Q: The target is an ABM domain-containing protein from Actinomycetes: MIRIRGELVCADAAESDAVDHHLPEHAERTRAEPGCLAFEVVPTADPLVWRVDELFRDDDAVGAHRERMDGSAWARATAGIERRYAQVVTEAETG

The starting binder is a nanobody: EVQLVESGGGLVKPGGSLRLSCAASGRDFSLLDLAWFRQAPGKEREFVSAIYVLGKTKYADSVKGRFTISRDNAKNSLYLQMNSLRAEDTAVYYCAAAFIGFFTENEDYVRYWGQGTLVTVSS

In silico complex, binder last:
């Protein structure tokens, strides 16, 4: 399994508003991907910072996610927002 | 912030080989998807190859089997080994980086570009 953890670090309120506006559809489509096992993008106490936690079945699932996002409203609106990823790891299945 | 500097370009005969390098400044290179693009005179810039954070690679059909992309995260470096070079490989080659989760094939999602290095394949 591939775990991706980090933050979206918005430069200003306009960037954070773009995340908030596009996130519901992005999350729905991401969770519908066969290889997506978990997906979470949630606000933090800092209004410019969003916490990201994503879990995919394997590297092919991450690739499929990239292909689905290409050209999406989410990708166009948020591509310029800084990503501060703390972790990209291969995890053994637990439980 | 990441700054990318390419090197290794030059003049080479058809059938020859070159190895391009891209050095990054900054500490985030290991968590970026990396790619090479190229632009021939009078043409649009086109995707050449990508290497993702976990090591998966992708190649344009025109270079598959001849070019090999690699990365060395400890040295903050990206490489392109180009073998069996042809005249149509003549171009300025660009190092590119994108945040994980964005496609490096689509240059619109590239976050950081290098300045380019010229490769000329001529008999």
């Amino acid at each position: 399994m591939i775990r991706i953890r980090g933050e979206l670090v918005c430069a200003d309120a306009a960037e954070s508003d773009a995340v908030d506006h596009h996130l519901p559809e992005h999350a729905e489509r991401t969770r519908a991907e066969p290889g997506c096992l978990a997906f979470e993008v949630v606000p933090t106490a800092d209004p410019l910072v969003w916490r990201v936690d994503e879990l995919f079945r394997d590297d092919d699932a991450v690739g499929a996610h990239r292909e689905r996002m290409d050209g999406s409203a989410w990708a166009r609106a948020t591509a310029g927002i800084e990503r501060r990823y703390a972790q990209v790891v291969t995890e053994a299945e637990t439980g | 912030e990441v700054q990318l500097v390419e090197s290794g370009g030059g003049l080479v005969k058809p059938g020859g080989s070159l190895r391009l390098s891209c050095a990054a400044s900054g500490r985030d290179f290991s968590l970026l998807d990396l790619a090479w693009f190229r632009q021939a005179p009078g043409k649009e810039r086109e995707f050449v190859s990508a290497i993702y954070v976990l090591g998966k690679t992708k190649y344009a059909d025109s270079v598959k089997g001849r070019f090999t992309i690699s990365r060395d995260n400890a040295k903050n470096s990206l490489y392109l080994q180009m073998n069996s070079l042809r005249a149509e490989d003549t171009a300025v080659y660009y190092c590119a980086a994108a945040f994980i989760g964005f496609f490096t094939e689509n240059e619109d999602y590239v976050r950081y570009w290098g300045q380019g290095t010229l490769v000329t394949v001529s008999s």

Where do they meet?

A: The binder's CDR loops cover a helical face of the target, including R66, D70 and A75, and neighboring strands carrying R83, Y85 and V88. All structures and outcomes here are computed predictions, unverified by measurement. Numbering runs sequentially along each chain, without an antibody scheme. Each candidate edits the template, meaning the best binder so far.

Q: Binder D33 forms a salt bridge with target R66, and binder R111 grazes target G80. How would affinity compare after D33R + R111T?

A: Predicted affinity is much lower, and no reliable pose emerges. Placing a positive charge opposite R66 is a plausible cause, though R111T may contribute.

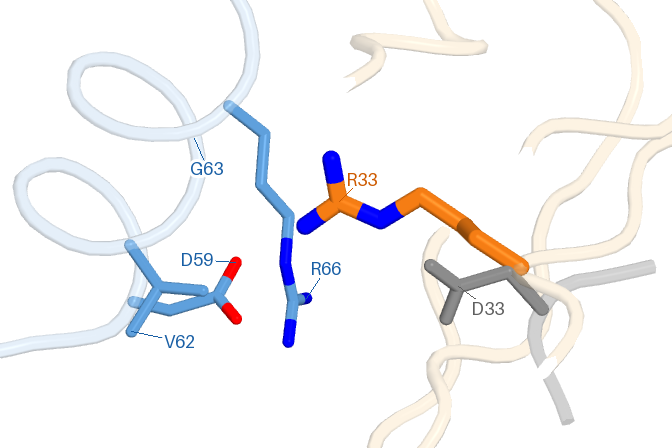
D33R near target D59, V62 and R66, with the old side chain gray, the new one orange and target residues blue. Each close-up shows one of several predicted models, with close polar atoms joined by dashes; the text follows the consensus of the predictions, so the two can differ.

Q: Binder V53 rests on target V88, while binder K56 touches target D59 and pairs with D60. Tighter or looser after V53L + K56D?

A: Looser, in the prediction, with the binder's placement uncertain. Aspartate probably faces repulsion from the two target acids that lysine complements.

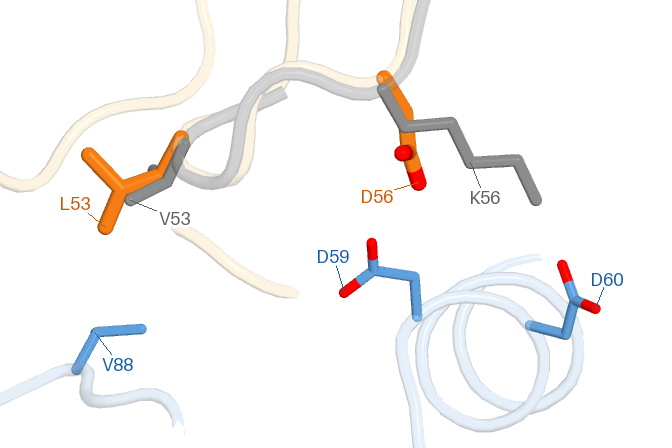
K56D and V53L with target D59, D60 and V88.

Q: Binder G101 only brushes target R66 and M69, and binder D108 has no steady partner. Is G101H + D108N expected to strengthen binding?

A: Yes, the predicted gain is large, and this becomes the template. H101 hydrogen-bonds to target E54 and nestles against F56, H65 and M69. Binder L54 also reaches target D59, although binder D33 loses its salt bridge. Histidine plausibly fills space that glycine leaves empty. N108 makes no lasting contact, but the two edits' effects cannot be separated.

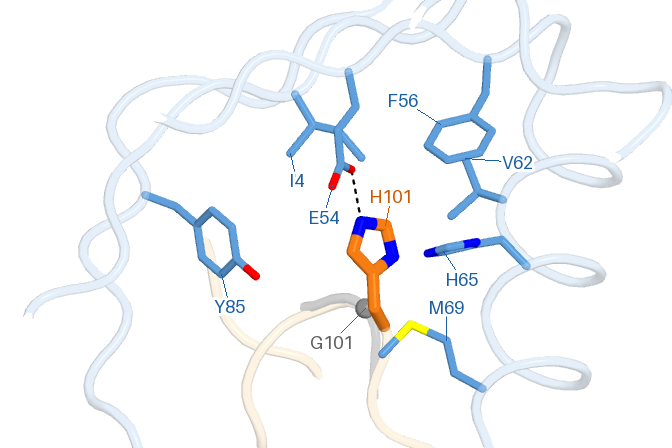
G101H among target E54, F56, H65 and M69.

Q: Imagine Y52K + V53L + K56T + F99I. The first three old residues meet target R66, V88 and D60 respectively, and F99 lies against target E82, R83 and Y85. How does affinity compare?

A: It is predicted to be far lower, without a dependable pose. Losing two aromatic surfaces and a salt bridge, while putting lysine near an arginine, could all hurt.

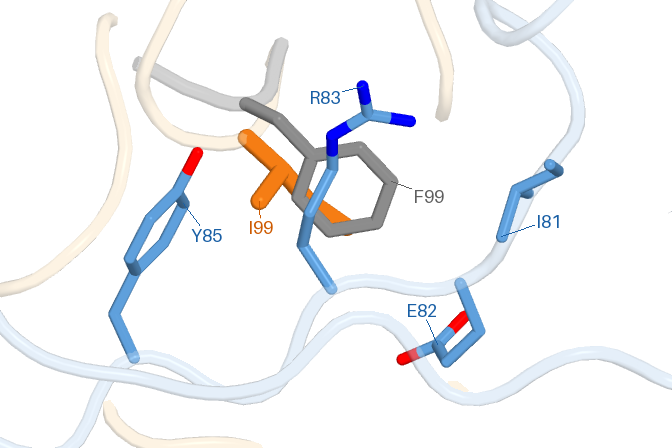
F99I laid onto the earlier pose, beside target E82, R83 and Y85.

Q: Take V53L + I100L + F102E + Y109F. V53 and I100 touch target V88, and I100 also has a backbone hydrogen bond with target Y85. F102 sits among target M69, A75, A79 and R83; Y109 covers target D70, A75 and A79 and hydrogen-bonds to G71's backbone. Tighter or looser?

A: Much looser, as modelled, and the new contacts are unresolved. A carboxylate in F102's largely nonpolar niche is a natural suspect among the four edits.

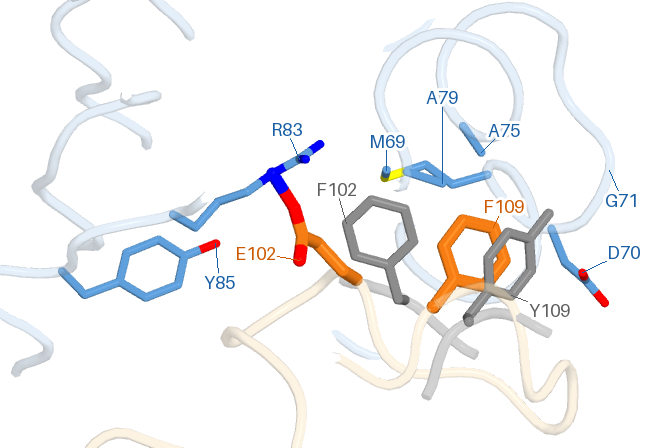
F102E and Y109F with target M69, D70, A75, A79 and R83.

Q: Is L31F + Y109F predicted to strengthen binding? L31 touches target Y85 and V88, and Y109 has that bond to target G71.

A: No, it is probably neutral, so the template stays. F31 extends across target A86 and Q87 too, while F109 keeps target A75 and A79 but loses D70 and the hydrogen bond. Gain and loss may cancel, or both may be small.

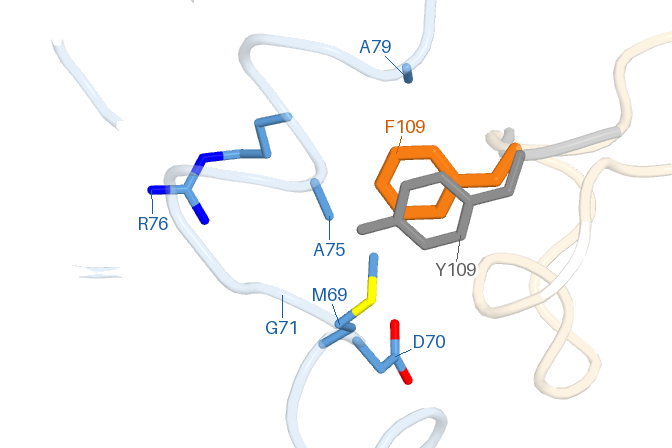
Y109F beside target D70, G71, A75 and A79.

Q: With binder F102 in its niche by target M69 and A75, and binder Y112 skimming target E82, how would F102S + Y112A compare?

A: Expected affinity is much lower, with no settled pose. Small, polar serine probably cannot replace the ring's hydrophobic packing, although Y112A could matter too.

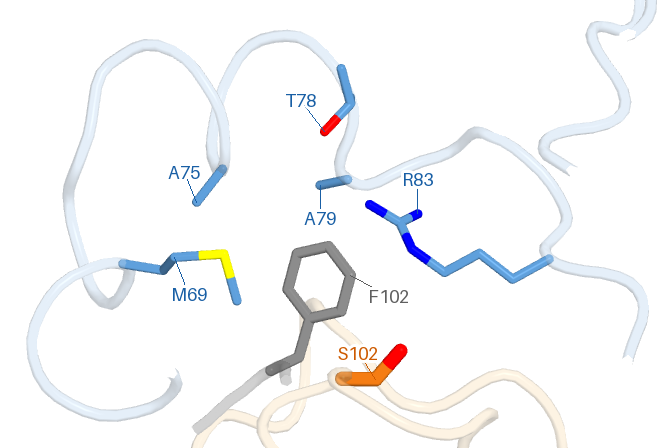
F102S with target M69, A75, A79 and R83.

Q: Binder H101 bonds to target E54, and binder F103 now just grazes target R66. Tighter or looser after H101D + F103L?

A: Neither, really, by prediction, and the template is unchanged. D101 retains target H65 and M69 but brings its negative charge near E54. L103 meets target D70, binder D33 and I100 gain bonds to target R66, and binder Y112 gains one to target E82. These additions may offset the repulsion.

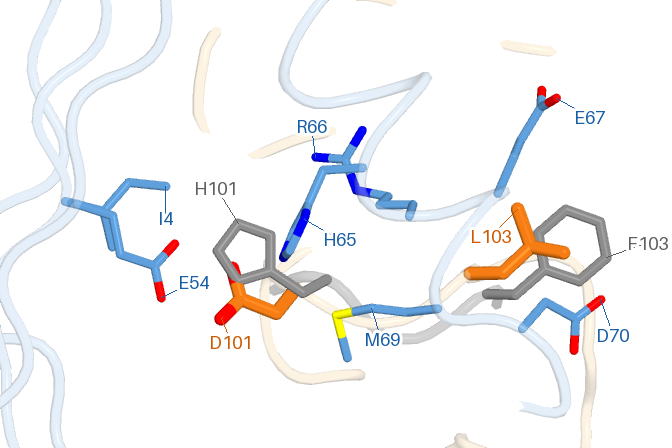
H101D and F103L with target E54, H65, R66, M69 and D70.

Q: Consider L31F + D33E + F103D + Y109F. L31 lies on target Y85 and V88, D33 and F103 scarcely reach target R66, and Y109 meets target D70, G71, A75 and A79. Are these edits predicted to strengthen binding?

A: Yes, a gain is predicted, and this candidate becomes the template. F31 spans target Y85 through V88, D103 contacts R66, and F109 keeps its packing without the hydrogen bond. E33 still hardly reaches R66. Binder L54 and I100 add target V62 and I4, respectively. Since L31F + Y109F looks neutral, the acidic edits near R66 may tip the balance.

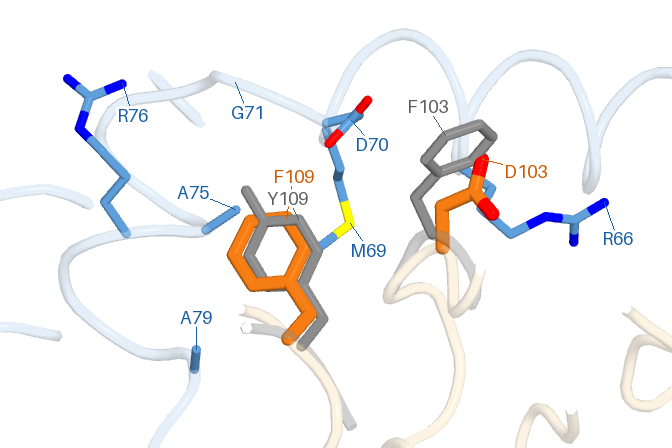
Y109F and F103D with target R66, D70, A75 and A79.

Q: Binder I100 now rests against target I4 and Y85, and binder F109 against target D70, A75 and A79. What happens to affinity with I100M + F109D?

A: It falls sharply in the prediction, leaving no trustworthy pose. Aspartate removes a ring from the alanines and may repel D70; flexible methionine may also fit less snugly than branched isoleucine.

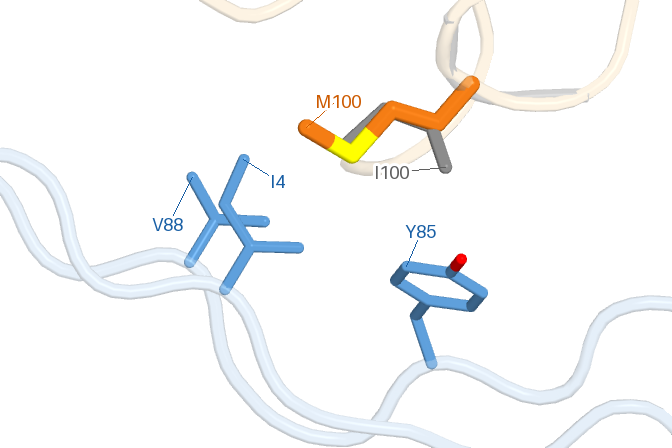
I100M laid onto the earlier pose, with target I4, Y85 and V88.

Q: Binder L54 touches target I2, D59, V62 and V88, while binder H101 engages target E54, H65 and M69. Tighter or looser after L54Y + H101Q?

A: Far looser, as computed. The binder adopts a different pose in which neither new residue holds a steady contact. Tyrosine may be too bulky, or glutamine a poor substitute, but the shift obscures the cause.

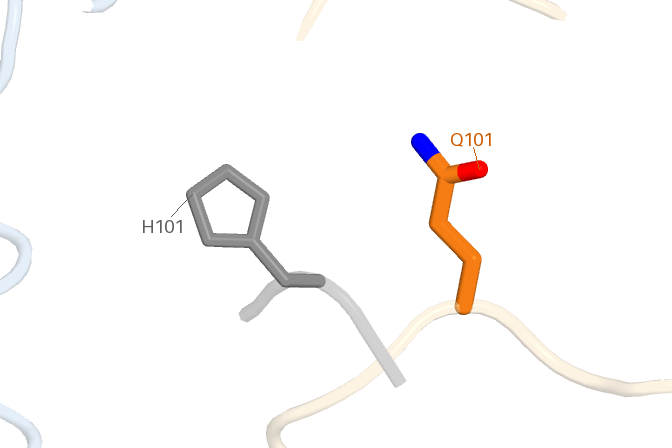
H101Q, with the earlier binder laid onto the candidate's pose.

Q: Binder Y52 leans on target R66, and binder F102 on target M69, A75, A79 and R83. Is Y52Q + F102Q likely to help?

A: No, it is predicted to weaken binding greatly. Q52 still meets R66, but Q102 trades the ring's packing for a hydrogen bond to A79's backbone, and binder K56 loses its bridge to target D60. That polar bond seems poor compensation for buried hydrophobic surface.

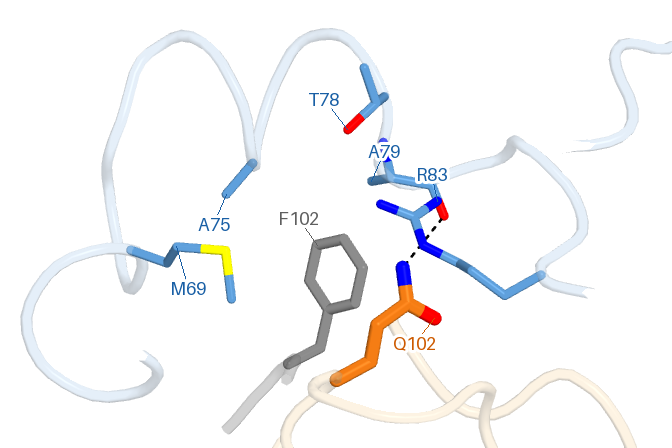
F102Q beside target M69, A75, A79 and R83.

Q: Imagine only D103L, replacing the aspartate that lies against target R66. How would affinity compare?

A: Predicted affinity is higher, making this the template. L103 itself hardly touches R66, but binder E33 now forms a salt bridge with it, and binder T104 settles against target R66 and D70. Binder L54 loses target D59 and V62. The benefit looks indirect: removing a competing acid may free R66 to pair with E33.

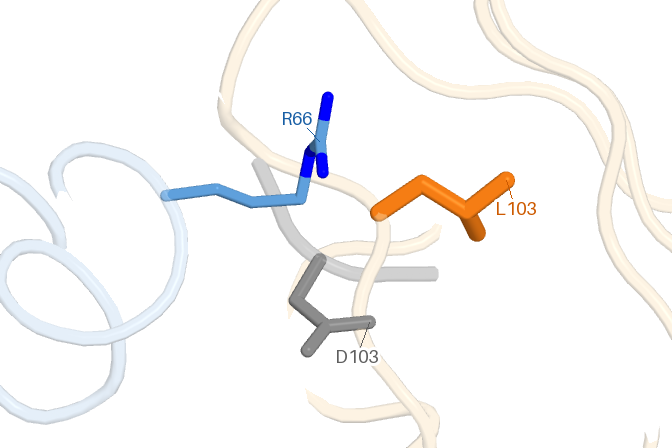
D103L next to target R66.

Q: Binder V53 contacts target V88, and binder F99 contacts target E82 and R83. Tighter or looser with V53F + F99W?

A: Looser, the prediction suggests. F53 adds target I4 and V62, and W99 keeps the same partners, but binder F31, L54 and T104 lose target Q87, V88 and R66, respectively. The larger rings may nudge other residues out of place.

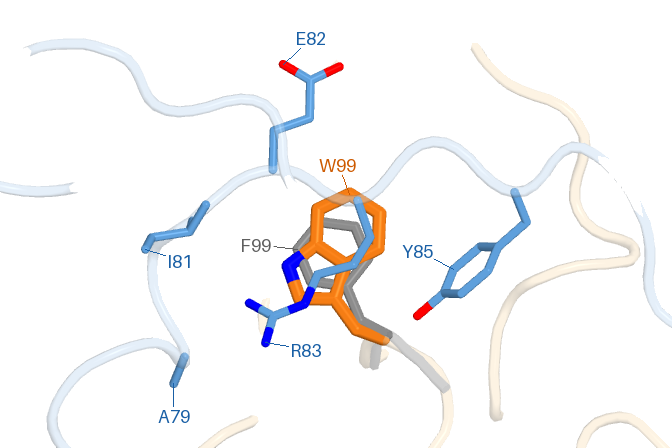
F99W with target E82, R83 and Y85.

Q: Is I100S + L103D + N108H + F109I predicted to strengthen binding? I100 meets target I4 and Y85, L103 and N108 brush target R66 and D70 respectively, and F109 covers target A75, R76 and A79.

A: No, much weaker binding is expected, with no clear pose. Shrinking two hydrophobic contacts while undoing the favorable D103L offers several possible causes.

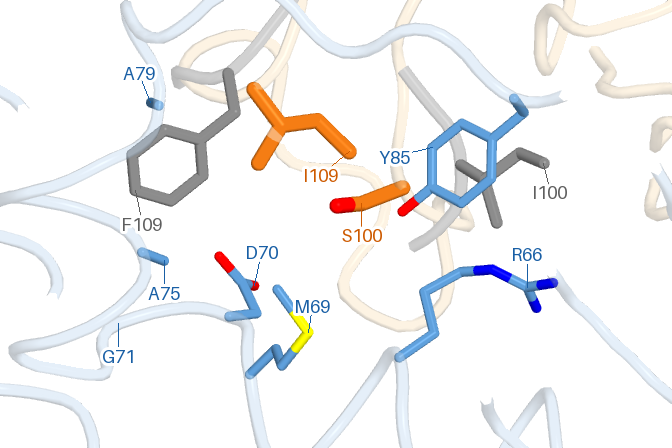
F109I and I100S laid onto the earlier pose, with target D70, A75, A79 and Y85.

Q: Suppose F102I alone, keeping a hydrophobic residue among target M69, A75, A79 and R83. How does affinity compare?

A: Modelled affinity is much lower. I102 keeps A79 and R83 but misses M69 and A75, and binder N106 loses its hydrogen bond to target D70. Hydrophobicity alone seems insufficient without phenylalanine's reach and flat shape.

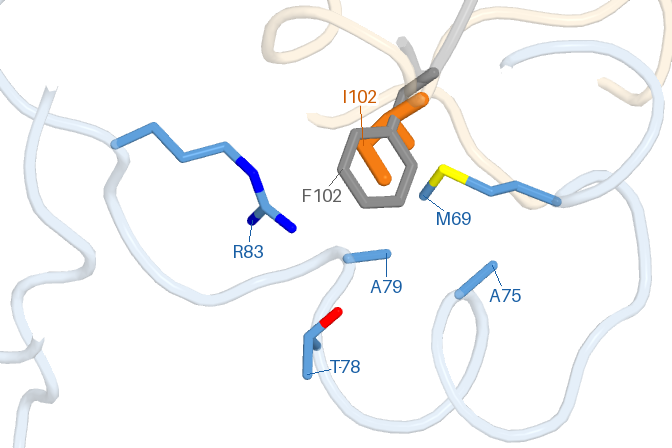
F102I among target M69, A75, A79 and R83.

Q: Binder E33 has its salt bridge to target R66. Tighter or looser after E33Y?

A: Much looser by prediction, and the binder cannot be placed reliably. Tyrosine removes the charge and adds bulk. Together with the D33R candidate, this suggests the position favors an acid.

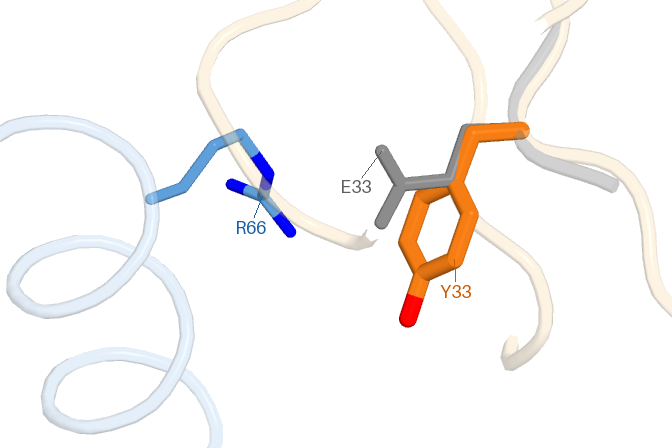
E33Y laid onto the earlier pose, beside target R66.

Q: Take F31I + L54M + N106R + F109D. F31 spans target Y85 through V88, L54 touches target I2 and V88, N106 bonds to target D70, and F109 covers target A75, R76 and A79. Is this combination expected to strengthen binding?

A: No, predicted binding is far weaker, and no convincing pose appears. Removing rings from both the strand and helix contacts could explain it, though no single edit can be blamed.

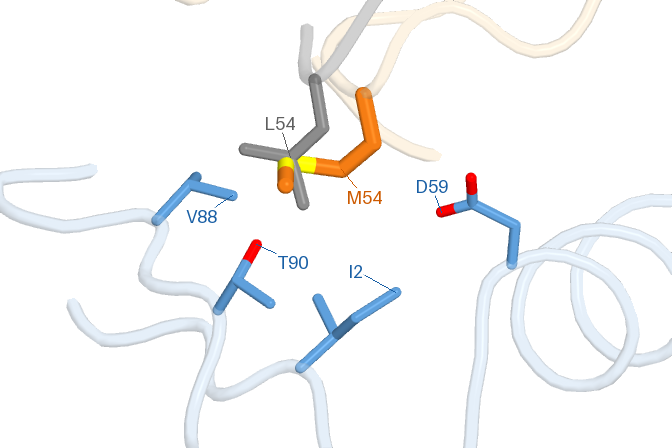
L54M with target I2, D59, V88 and T90.

Q: Which design comes out best?

A: The one carrying L31F + D33E + G101H + F103L + D108N + Y109F relative to the start. It has a confidently modelled interface and is predicted to bind far better: EVQLVESGGGLVKPGGSLRLSCAASGRDFSFLELAWFRQAPGKEREFVSAIYVLGKTKYADSVKGRFTISRDNAKNSLYLQMNSLRAEDTAVYYCAAAFIHFLTENENFVRYWGQGTLVTVSS

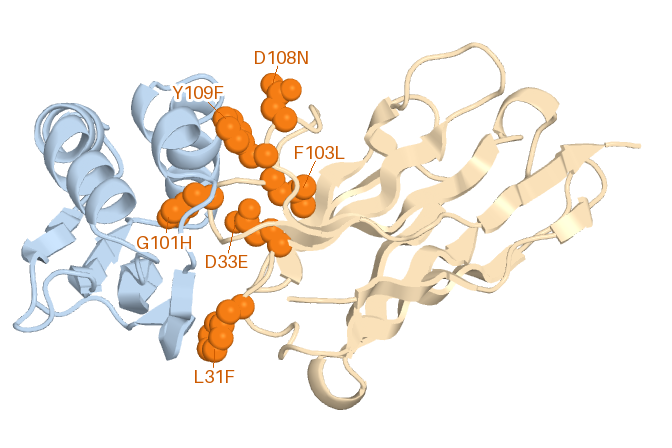
The whole final complex, with the target pale blue, the binder pale orange and side chains that differ from the start as orange spheres.

Q: So what does this target want from a binder?

A: The predictions favor phenylalanine at binder position 102, reaching target M69, A75, A79 and R83, and an acid at binder position 33, facing target R66. With E33 present, leucine suits binder position 103 better than aspartate. Single edits support these three preferences.

The evidence elsewhere comes from combined edits. Binder H101 fits beside target E54, F56, H65 and M69, though aspartate is tolerated alongside F103L. Hydrophobic binder residues F31, V53, L54, F99 and I100 cover the target's strands, and either phenylalanine or tyrosine at binder position 109 covers target A75 and A79. Binder K56 and N106 supply polar partners for target D60 and D70.

The predictions disfavor replacing the binder's rings at 102 and 109 with polar or smaller side chains, putting positive charge near target R66, or putting an acid opposite target D59 and D60. Extra bulk along the strands also calls for caution, since a larger side chain can gain contacts of its own while the interface as a whole fares worse.